The target is a MaoC-like domain-containing protein from Chloroflexota.

Target sequence: MGFNSFSVGHEFGPYEVSIDQKASEMYSKAIINRDLENHSPFAIVSTSFGKLLADVDLEDGAIHLNQSISWVKEINEKEMIYAKPIIDSKTERRNNVFIKIRVEYCDKSNKKLGESISTILINLDGE

Starting nanobody, numbered sequentially along the chain: QVKLEESGGGLVQAGRSLRLSCAASEHMLRFAFIGWFRQAPGKERESVAVIDILGVRISYADSVKGRFTISRDNAKKTLYLQMNSLKPEDTAVYYCAALPLSNLYEWSWGQGTQVTVSS

In silico complex, binder last:
Amino acid sequence: MGFNSFSVGHEFGPYEVSIDQKASEMYSKAIINRDLENHSPFAIVSTSFGKLLADVDLEDGAIHLNQSISWVKEINEKEMIYAKPIIDSKTERRNNVFIKIRVEYCDKSNKKLGESISTILINLDGE
Amino acid sequence: QVKLEESGGGLVQAGRSLRLSCAASEHMLRFAFIGWFRQAPGKERESVAVIDILGVRISYADSVKGRFTISRDNAKKTLYLQMNSLKPEDTAVYYCAALPLSNLYEWSWGQGTQVTVSS
């Protein structure tokens, strides 16, 4: 089922995600290695989205429009993180559906560590 | 396993254009990164243009800025590189490569397509 098949408020996961130094390094290399900051937050978001996409059949032509990431604190490399995605909103404008997927990141004690919001555009043309 | 297949290479006169295509076996959203790399004879492989899918950003090597444009068609699972104002220095094997979200440890590579720019 694609993202448009789920109702607002539908929950996925939780997915267990850990920080991996190698994944962080691969991310840094792809950005042409100009970054002086830790890329672990992006690796966590990428890993979490990858697990979500294992549970979803993407609509052909779906586009990732926007990504925001917010952390309460700097994340320790050895922390075990639980990613909790939810369909946060769906907005139809003309022949497009804009779906916001919010992922809440928690530690093993269910304390919030941060969140990310992905905006996916789905064009309904010809559907 | 992600499969990537390049096409569109060839011999072209300096100042002319070529468009490379890369057919991917997976939806673009399933990649953290996808892009074009090249290797000239006797040189190390270098990045040319890369799309950060989740960061919604595109980066270009300085040597190609303003001349090359990366783009994609998600419905066709196809990545493109429009190469304008080609120079002899652009002669290389061009590779499509992607870092899949399902395995952030290993880039997947195409077989490459030769681009030769004559003066």
């Amino acid at each position: 089922m694609g993202f448009n098949s789920f109702s607002v408020g539908h929950e996925f996961g939780p997915y267990e995600v850990s920080i991996d130094q190698k994944a962080s390094e691969m991310y840094s290399k792809a950005i042409i290695n100009r970054d002086l900051e830790n890329h672990s937050p992006f690796a966590i978001v990428s890993t979490s989205f990858g697990k979500l996409l294992a549970d979803v059949d993407l609509e052909d032509g779906a586009i990732h429009l926007n990504q925001s990431i917010s952390w309460v604190k700097e994340i320790n490399e050895k922390e075990m993180i639980y990613a909790k995605p939810i369909i946060d909103s769906k907005t139809e404008r003309r022949n497009n559906v804009f779906i916001k997927i919010r992922v809440e990141y928690c530690d093993k004690s269910n304390k919030k560590l941060g969140e990310s919001i992905s905006t996916i555009l789905i064009n309904l043309d010809g559907e | 396993q992600v499969k990537l297949e390049e096409s569109g290479g060839g011999l072209v006169q300096a100042g002319r254009s070529l468009r490379l295509s890369c057919a991917a076996s997976e939806h673009m959203l399933r990649f953290a990164f996808i892009g074009w790399f090249r290797q000239a004879p006797g040189k190390e492989r270098e990045s040319v243009a890369v799309i950060d899918i989740l960061g919604v950003r595109i980066s270009y090597a300085d040597s190609v800025k303003g001349r090359f444009t990366i783009s994609r068609d998600n419905a066709k699972k196809t990545l493109y590189l429009q190469m304008n104002s080609l120079k002899p220095e652009d002669t290389a094997v061009y590779y499509c490569a992607a870092l899949p979200l399902s395995n952030l440890y290993e880039w997947s590579w195409g077989q490459g397509t030769q681009v030769t720019v004559s003066s």

All structures and binding outcomes here are computed predictions, and none has been measured in an assay.

## Round 1

The L54W variant is predicted to bind the target better than the starting design and becomes the reference. In CDR2, leucine touches target S46 and F49, whereas tryptophan spans helical V45 and F49 and strand residues H64 and Q67. The broad ring probably fills the space between helix and strand more completely.

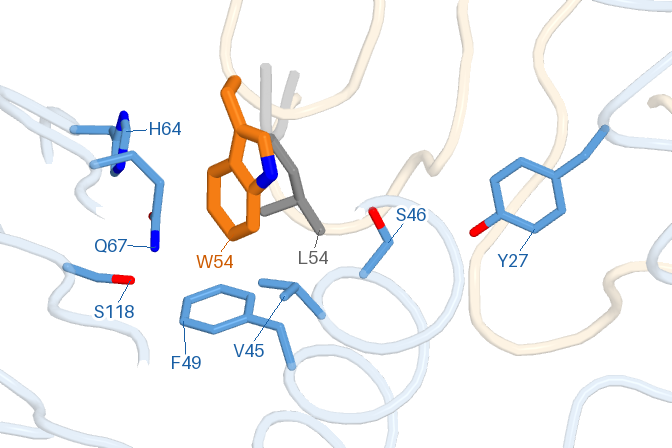
L54W near target V45, S46, F49, H64 and Q67, with the old side chain gray, the new one orange and target residues blue. Throughout, dashed lines are the polar contacts of just the one model drawn; the text follows the consensus of the predictions, so the two can differ.

## Round 2

For F33A, predicted affinity is compromised, and the reference stands. The CDR1 phenylalanine lies against target Y27, A30 and I31, but alanine reaches only I31. In this pose, removing the ring likely leaves a hydrophobic helix face poorly covered.

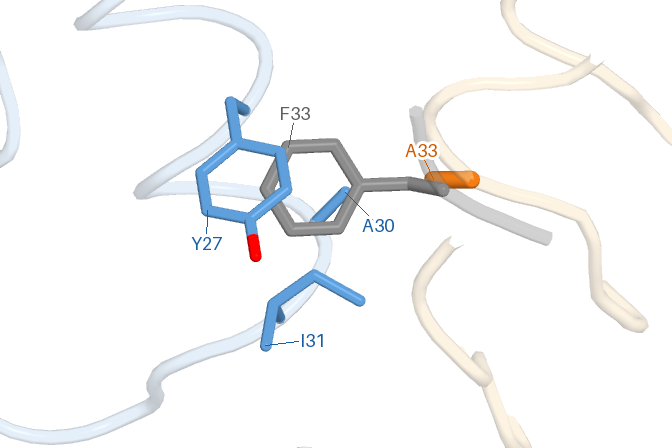
F33A beside target Y27, A30 and I31.

## Round 3

F33E+L104M makes modelled binding weaker and is discarded. Glutamate at CDR1 position 33 keeps target Y27 but loses A30 and I31, while methionine in CDR3 meets Y27 as leucine does. Placing a charge beside a nonpolar surface is a plausible cost, although neither substitution is isolated.

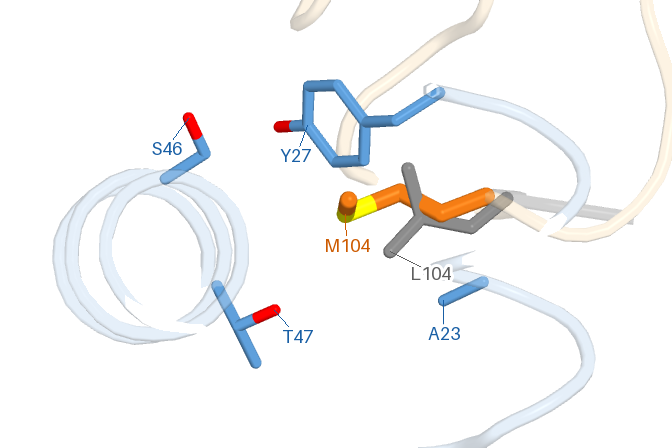
L104M near target A23, Y27, S46 and T47.

## Round 4

The R57T+Y105Q form is expected to grip the target less tightly and is not retained. In CDR2, R57 forms a salt bridge with target E37 and a hydrogen bond to H39, whereas threonine makes no lasting contact. In CDR3, glutamine preserves the tyrosine's hydrogen bond to target D20 but covers less of the neighboring helix. Either change could be responsible.

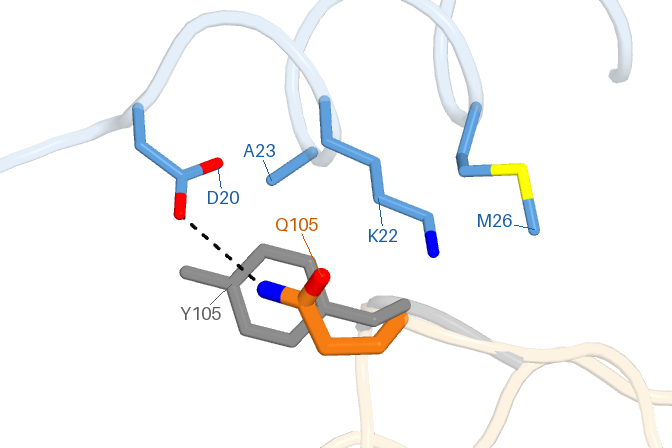
Y105Q near target D20, K22, A23 and M26.

## Round 5

The H27V variant is predicted to bind worse, so the reference is unchanged. The CDR1 histidine rests on target L58 and hydrogen-bonds to the backbone of A62. Valine touches L58 and G61, but its side chain cannot form that bond, which may matter in this arrangement.

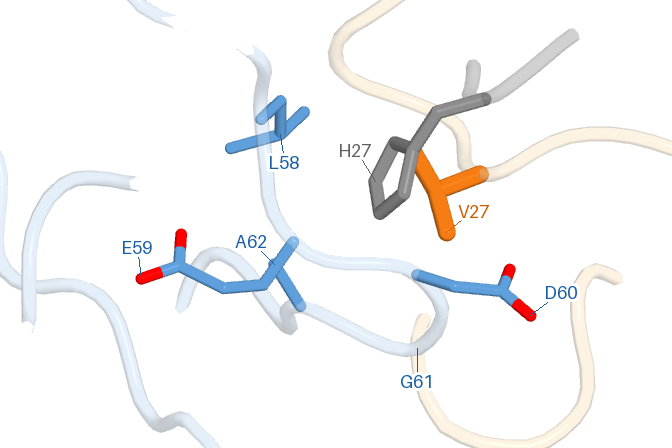
H27V beside the target loop from L58 to A62.

## Round 6

For D52E, predicted affinity is improved, and this variant becomes the reference. The CDR2 aspartate has no persistent target contact, while glutamate hydrogen-bonds to target Y27 and lies against Y27 and F42. With the charge unchanged, the extra methylene appears to supply the reach to these aromatic rings.

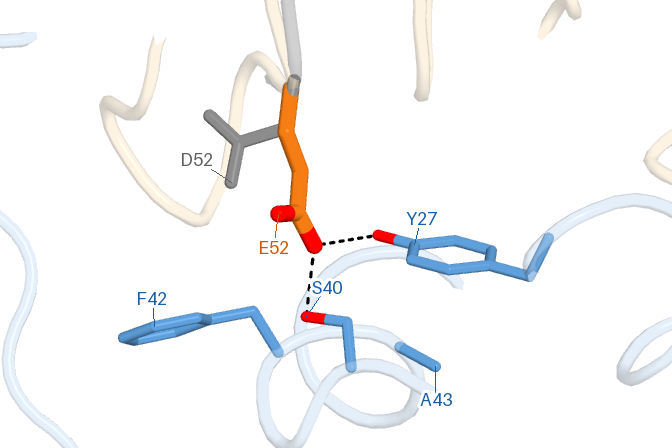
D52E near target Y27, S40, F42 and A43.

## Round 7

F33A, now alongside E52, makes computed binding weaker and is set aside. Contact with target Y27, A30 and I31 shrinks to a marginal touch on Y27. Binder E52 picks up I31 and binder L99 picks up Y27, apparently without compensating for the missing ring.

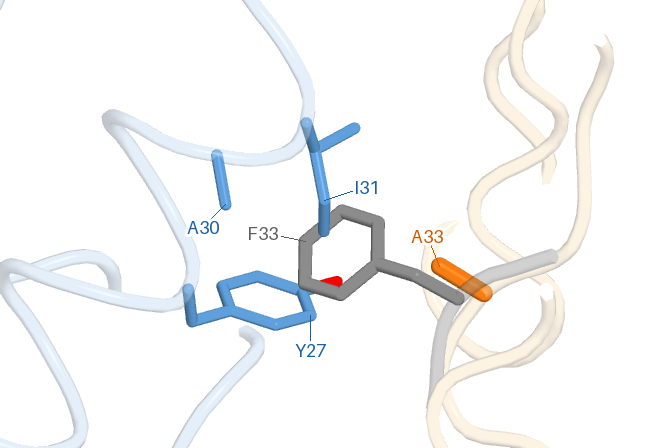
F33A beside target Y27, A30 and I31.

## Round 8

The E52Q form is predicted to grip about as tightly as the reference, which keeps E52. Glutamine loses the hydrogen bond and packing with target Y27 but stays against F42. Together with the aspartate result, this suggests that length matters more here than charge or that particular bond.

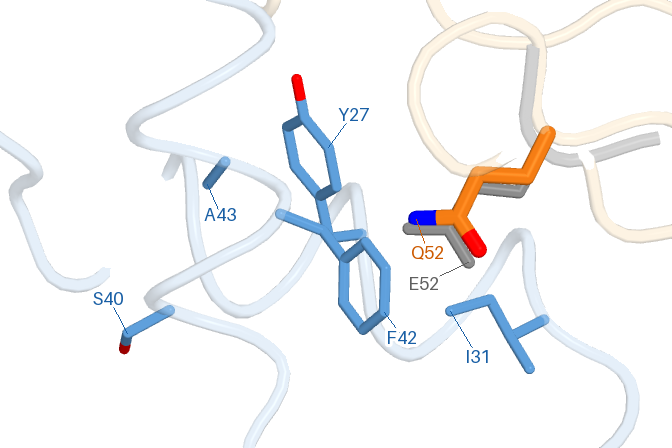
E52Q near target Y27, S40 and F42.

## Round 9

The L29I variant is expected to bind worse and is dropped. In CDR1, leucine contacts target L58, A62 and H64, while isoleucine misses A62. Neighboring binder R30 also loses its packing and backbone hydrogen bond with target L53. Branching closer to the backbone may disturb how CDR1 sits.

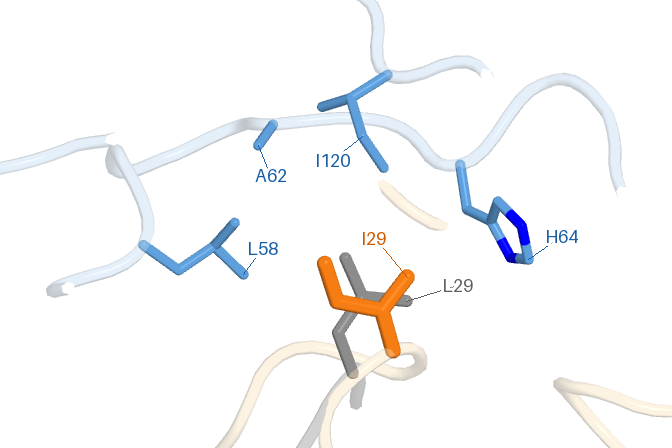
L29I among target L58, A62, H64 and I120.

## Round 10

For V56G+Y105G, modelled affinity is improved, and the pair enters the reference. Both substitutions remove contacts: CDR2 position 56 largely withdraws from target H64 and Q67, and CDR3 position 105 gives up its hydrogen bond to D20 and most of its packing. Meanwhile binder W54 gains target S118, and binder H27 bonds to the backbone of target E59. Glycine may let CDR2 settle more favorably, but the two effects cannot be separated.

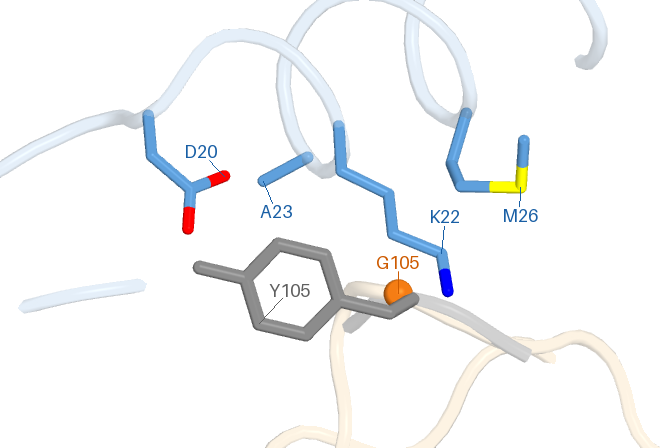
Y105G near target D20, K22, A23 and M26.

## Round 11

H27V+G56V makes predicted binding far weaker and is not kept. Valine at 27 loses the histidine's hydrogen bonds to the backbone of target E59 and A62, touching only G61. Valine at 56 contacts target Q67, while binder R30 loses its hold on target L53. A loosened CDR1 and a less flexible CDR2 could both contribute.

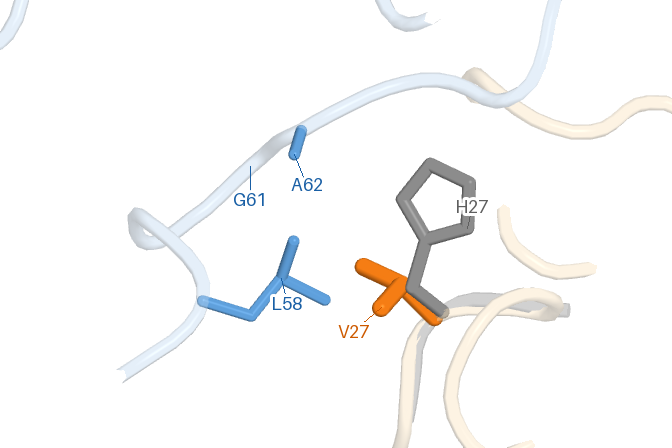
H27V near target L58, G61 and A62, with the old binder overlaid on the new pose.

## Round 12

The L29I+R30G+W54L+G56V form is computed to grip less tightly, leaving the reference in place. In CDR1, I29 trades target L58 and A62 for F49, and G30 loses the arginine's hydrogen bonds to the target backbone. In CDR2, L54 no longer reaches target H64, S118 or I120, though it and V56 touch Q67. The result agrees with the earlier preferences for L29 and W54 without isolating any substitution.

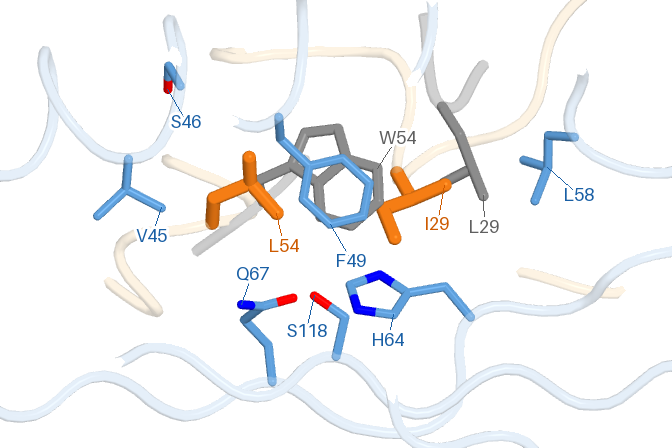
W54L and L29I near target V45, F49, L58, H64, Q67 and S118.

## Round 13

The H27V+A32G+F33A+G105Y variant is predicted to bind better and becomes the reference. The pose shifts. In CDR1, V27 only grazes the target loop, G32 remains a marginal contact, and A33 meets target Y27 and F42 in place of Y27 and A30. The restored CDR3 tyrosine hydrogen-bonds to target D20 and covers K22, A23 and M26, and binder E52 regains target Y27.

H27V and F33A are each unfavorable alone in earlier backgrounds, so their effects appear to depend on context. Smaller CDR1 residues may permit the new seating, but no single substitution can be credited.

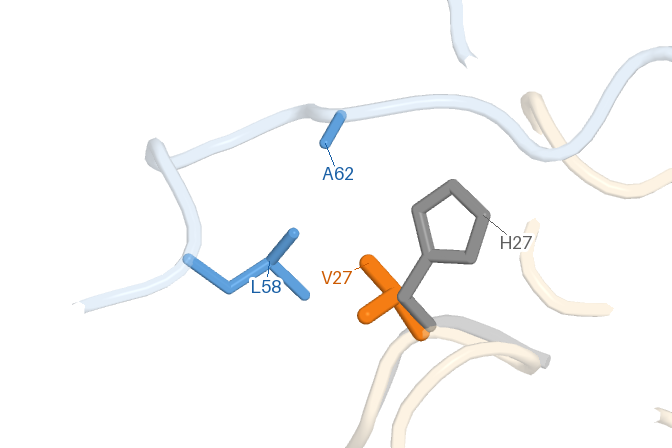
H27V near target L58 and A62, with the old binder overlaid on the new pose.

## Round 14

For G55K+S59D, expected affinity is compromised, and neither is carried forward. In CDR2, lysine turns a faint contact with target V45 into a firmer one, while aspartate just brushes target I31 and R34, where serine has no stable contact. Neither charge finds a salt bridge, so shedding water may cost more than is gained.

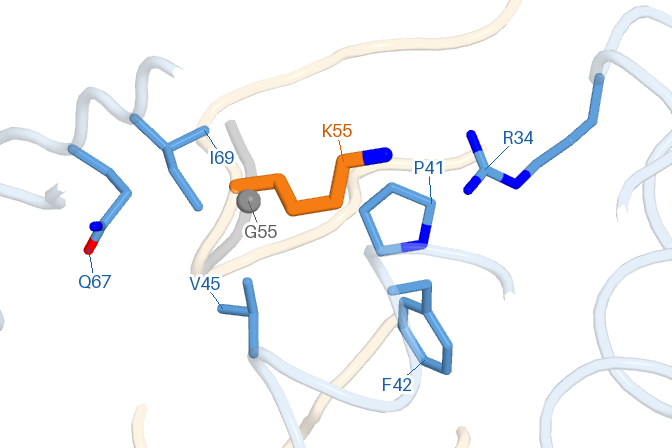
G55K near target F42, V45, Q67 and I69.

## Round 15

R30H makes essentially no difference to predicted binding, and the reference keeps R30. The CDR1 arginine rests against target L58, which histidine hardly reaches. This contact seems to contribute little in the shifted pose.

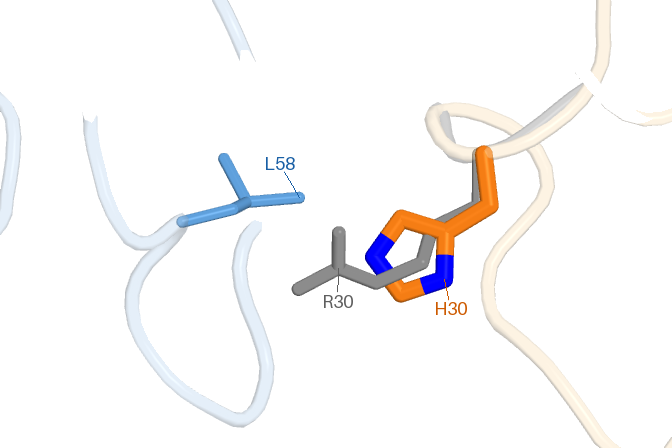
R30H beside target L58.

## Round 16

The G56R form is predicted to grip less tightly and is not adopted. Arginine lies against target Q67, which glycine only skims, but binder W54 loses target H64. As with valine at this position, a side chain may hinder the seating of CDR2.

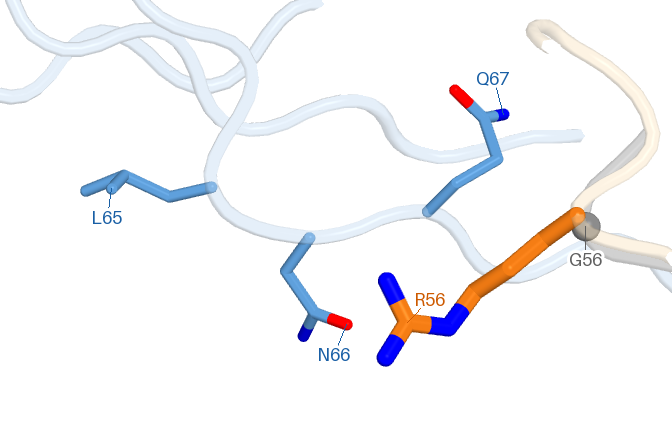
G56R beside target L65, N66 and Q67.

## Final design

The best design is the round 13 variant, which carries H27V+A32G+F33A+D52E+L54W+V56G relative to the start. It is predicted to bind far better than the starting nanobody, with a confidently modelled interface.

Final sequence: QVKLEESGGGLVQAGRSLRLSCAASEVMLRFGAIGWFRQAPGKERESVAVIEIWGGRISYADSVKGRFTISRDNAKKTLYLQMNSLKPEDTAVYYCAALPLSNLYEWSWGQGTQVTVSS

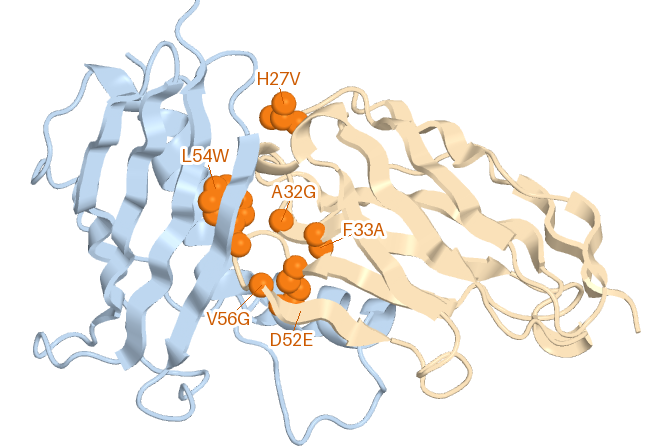
The final complex, with the target pale blue, the binder pale orange and side chains that differ from the start as orange spheres.

The predictions favor a large aromatic residue at binder position 54, bridging target F49 and the strand residues H64 and S118. Position 52 needs enough length to reach target F42, with glutamate and glutamine performing similarly. Leucine is preferred to isoleucine at 29, against target L58, A62, H64 and I120, and glycine is preferred at 56.

In the final model, CDR3 residues L99, L101, L104 and W107 cover the target helices with hydrophobic side chains, and binder Y105 bonds to target D20. Framework residues R72 and N74 hydrogen-bond to target H64. None of these positions is tested alone, so their importance is inferred from contacts.

The predictions disfavor arginine and probably valine at 56, as well as the paired charges K55 and D59. They also argue against shrinking binder H27 or F33 individually in the earlier pose, since V27 and A33 are favored only together with G32 and Y105, where the nanobody sits differently.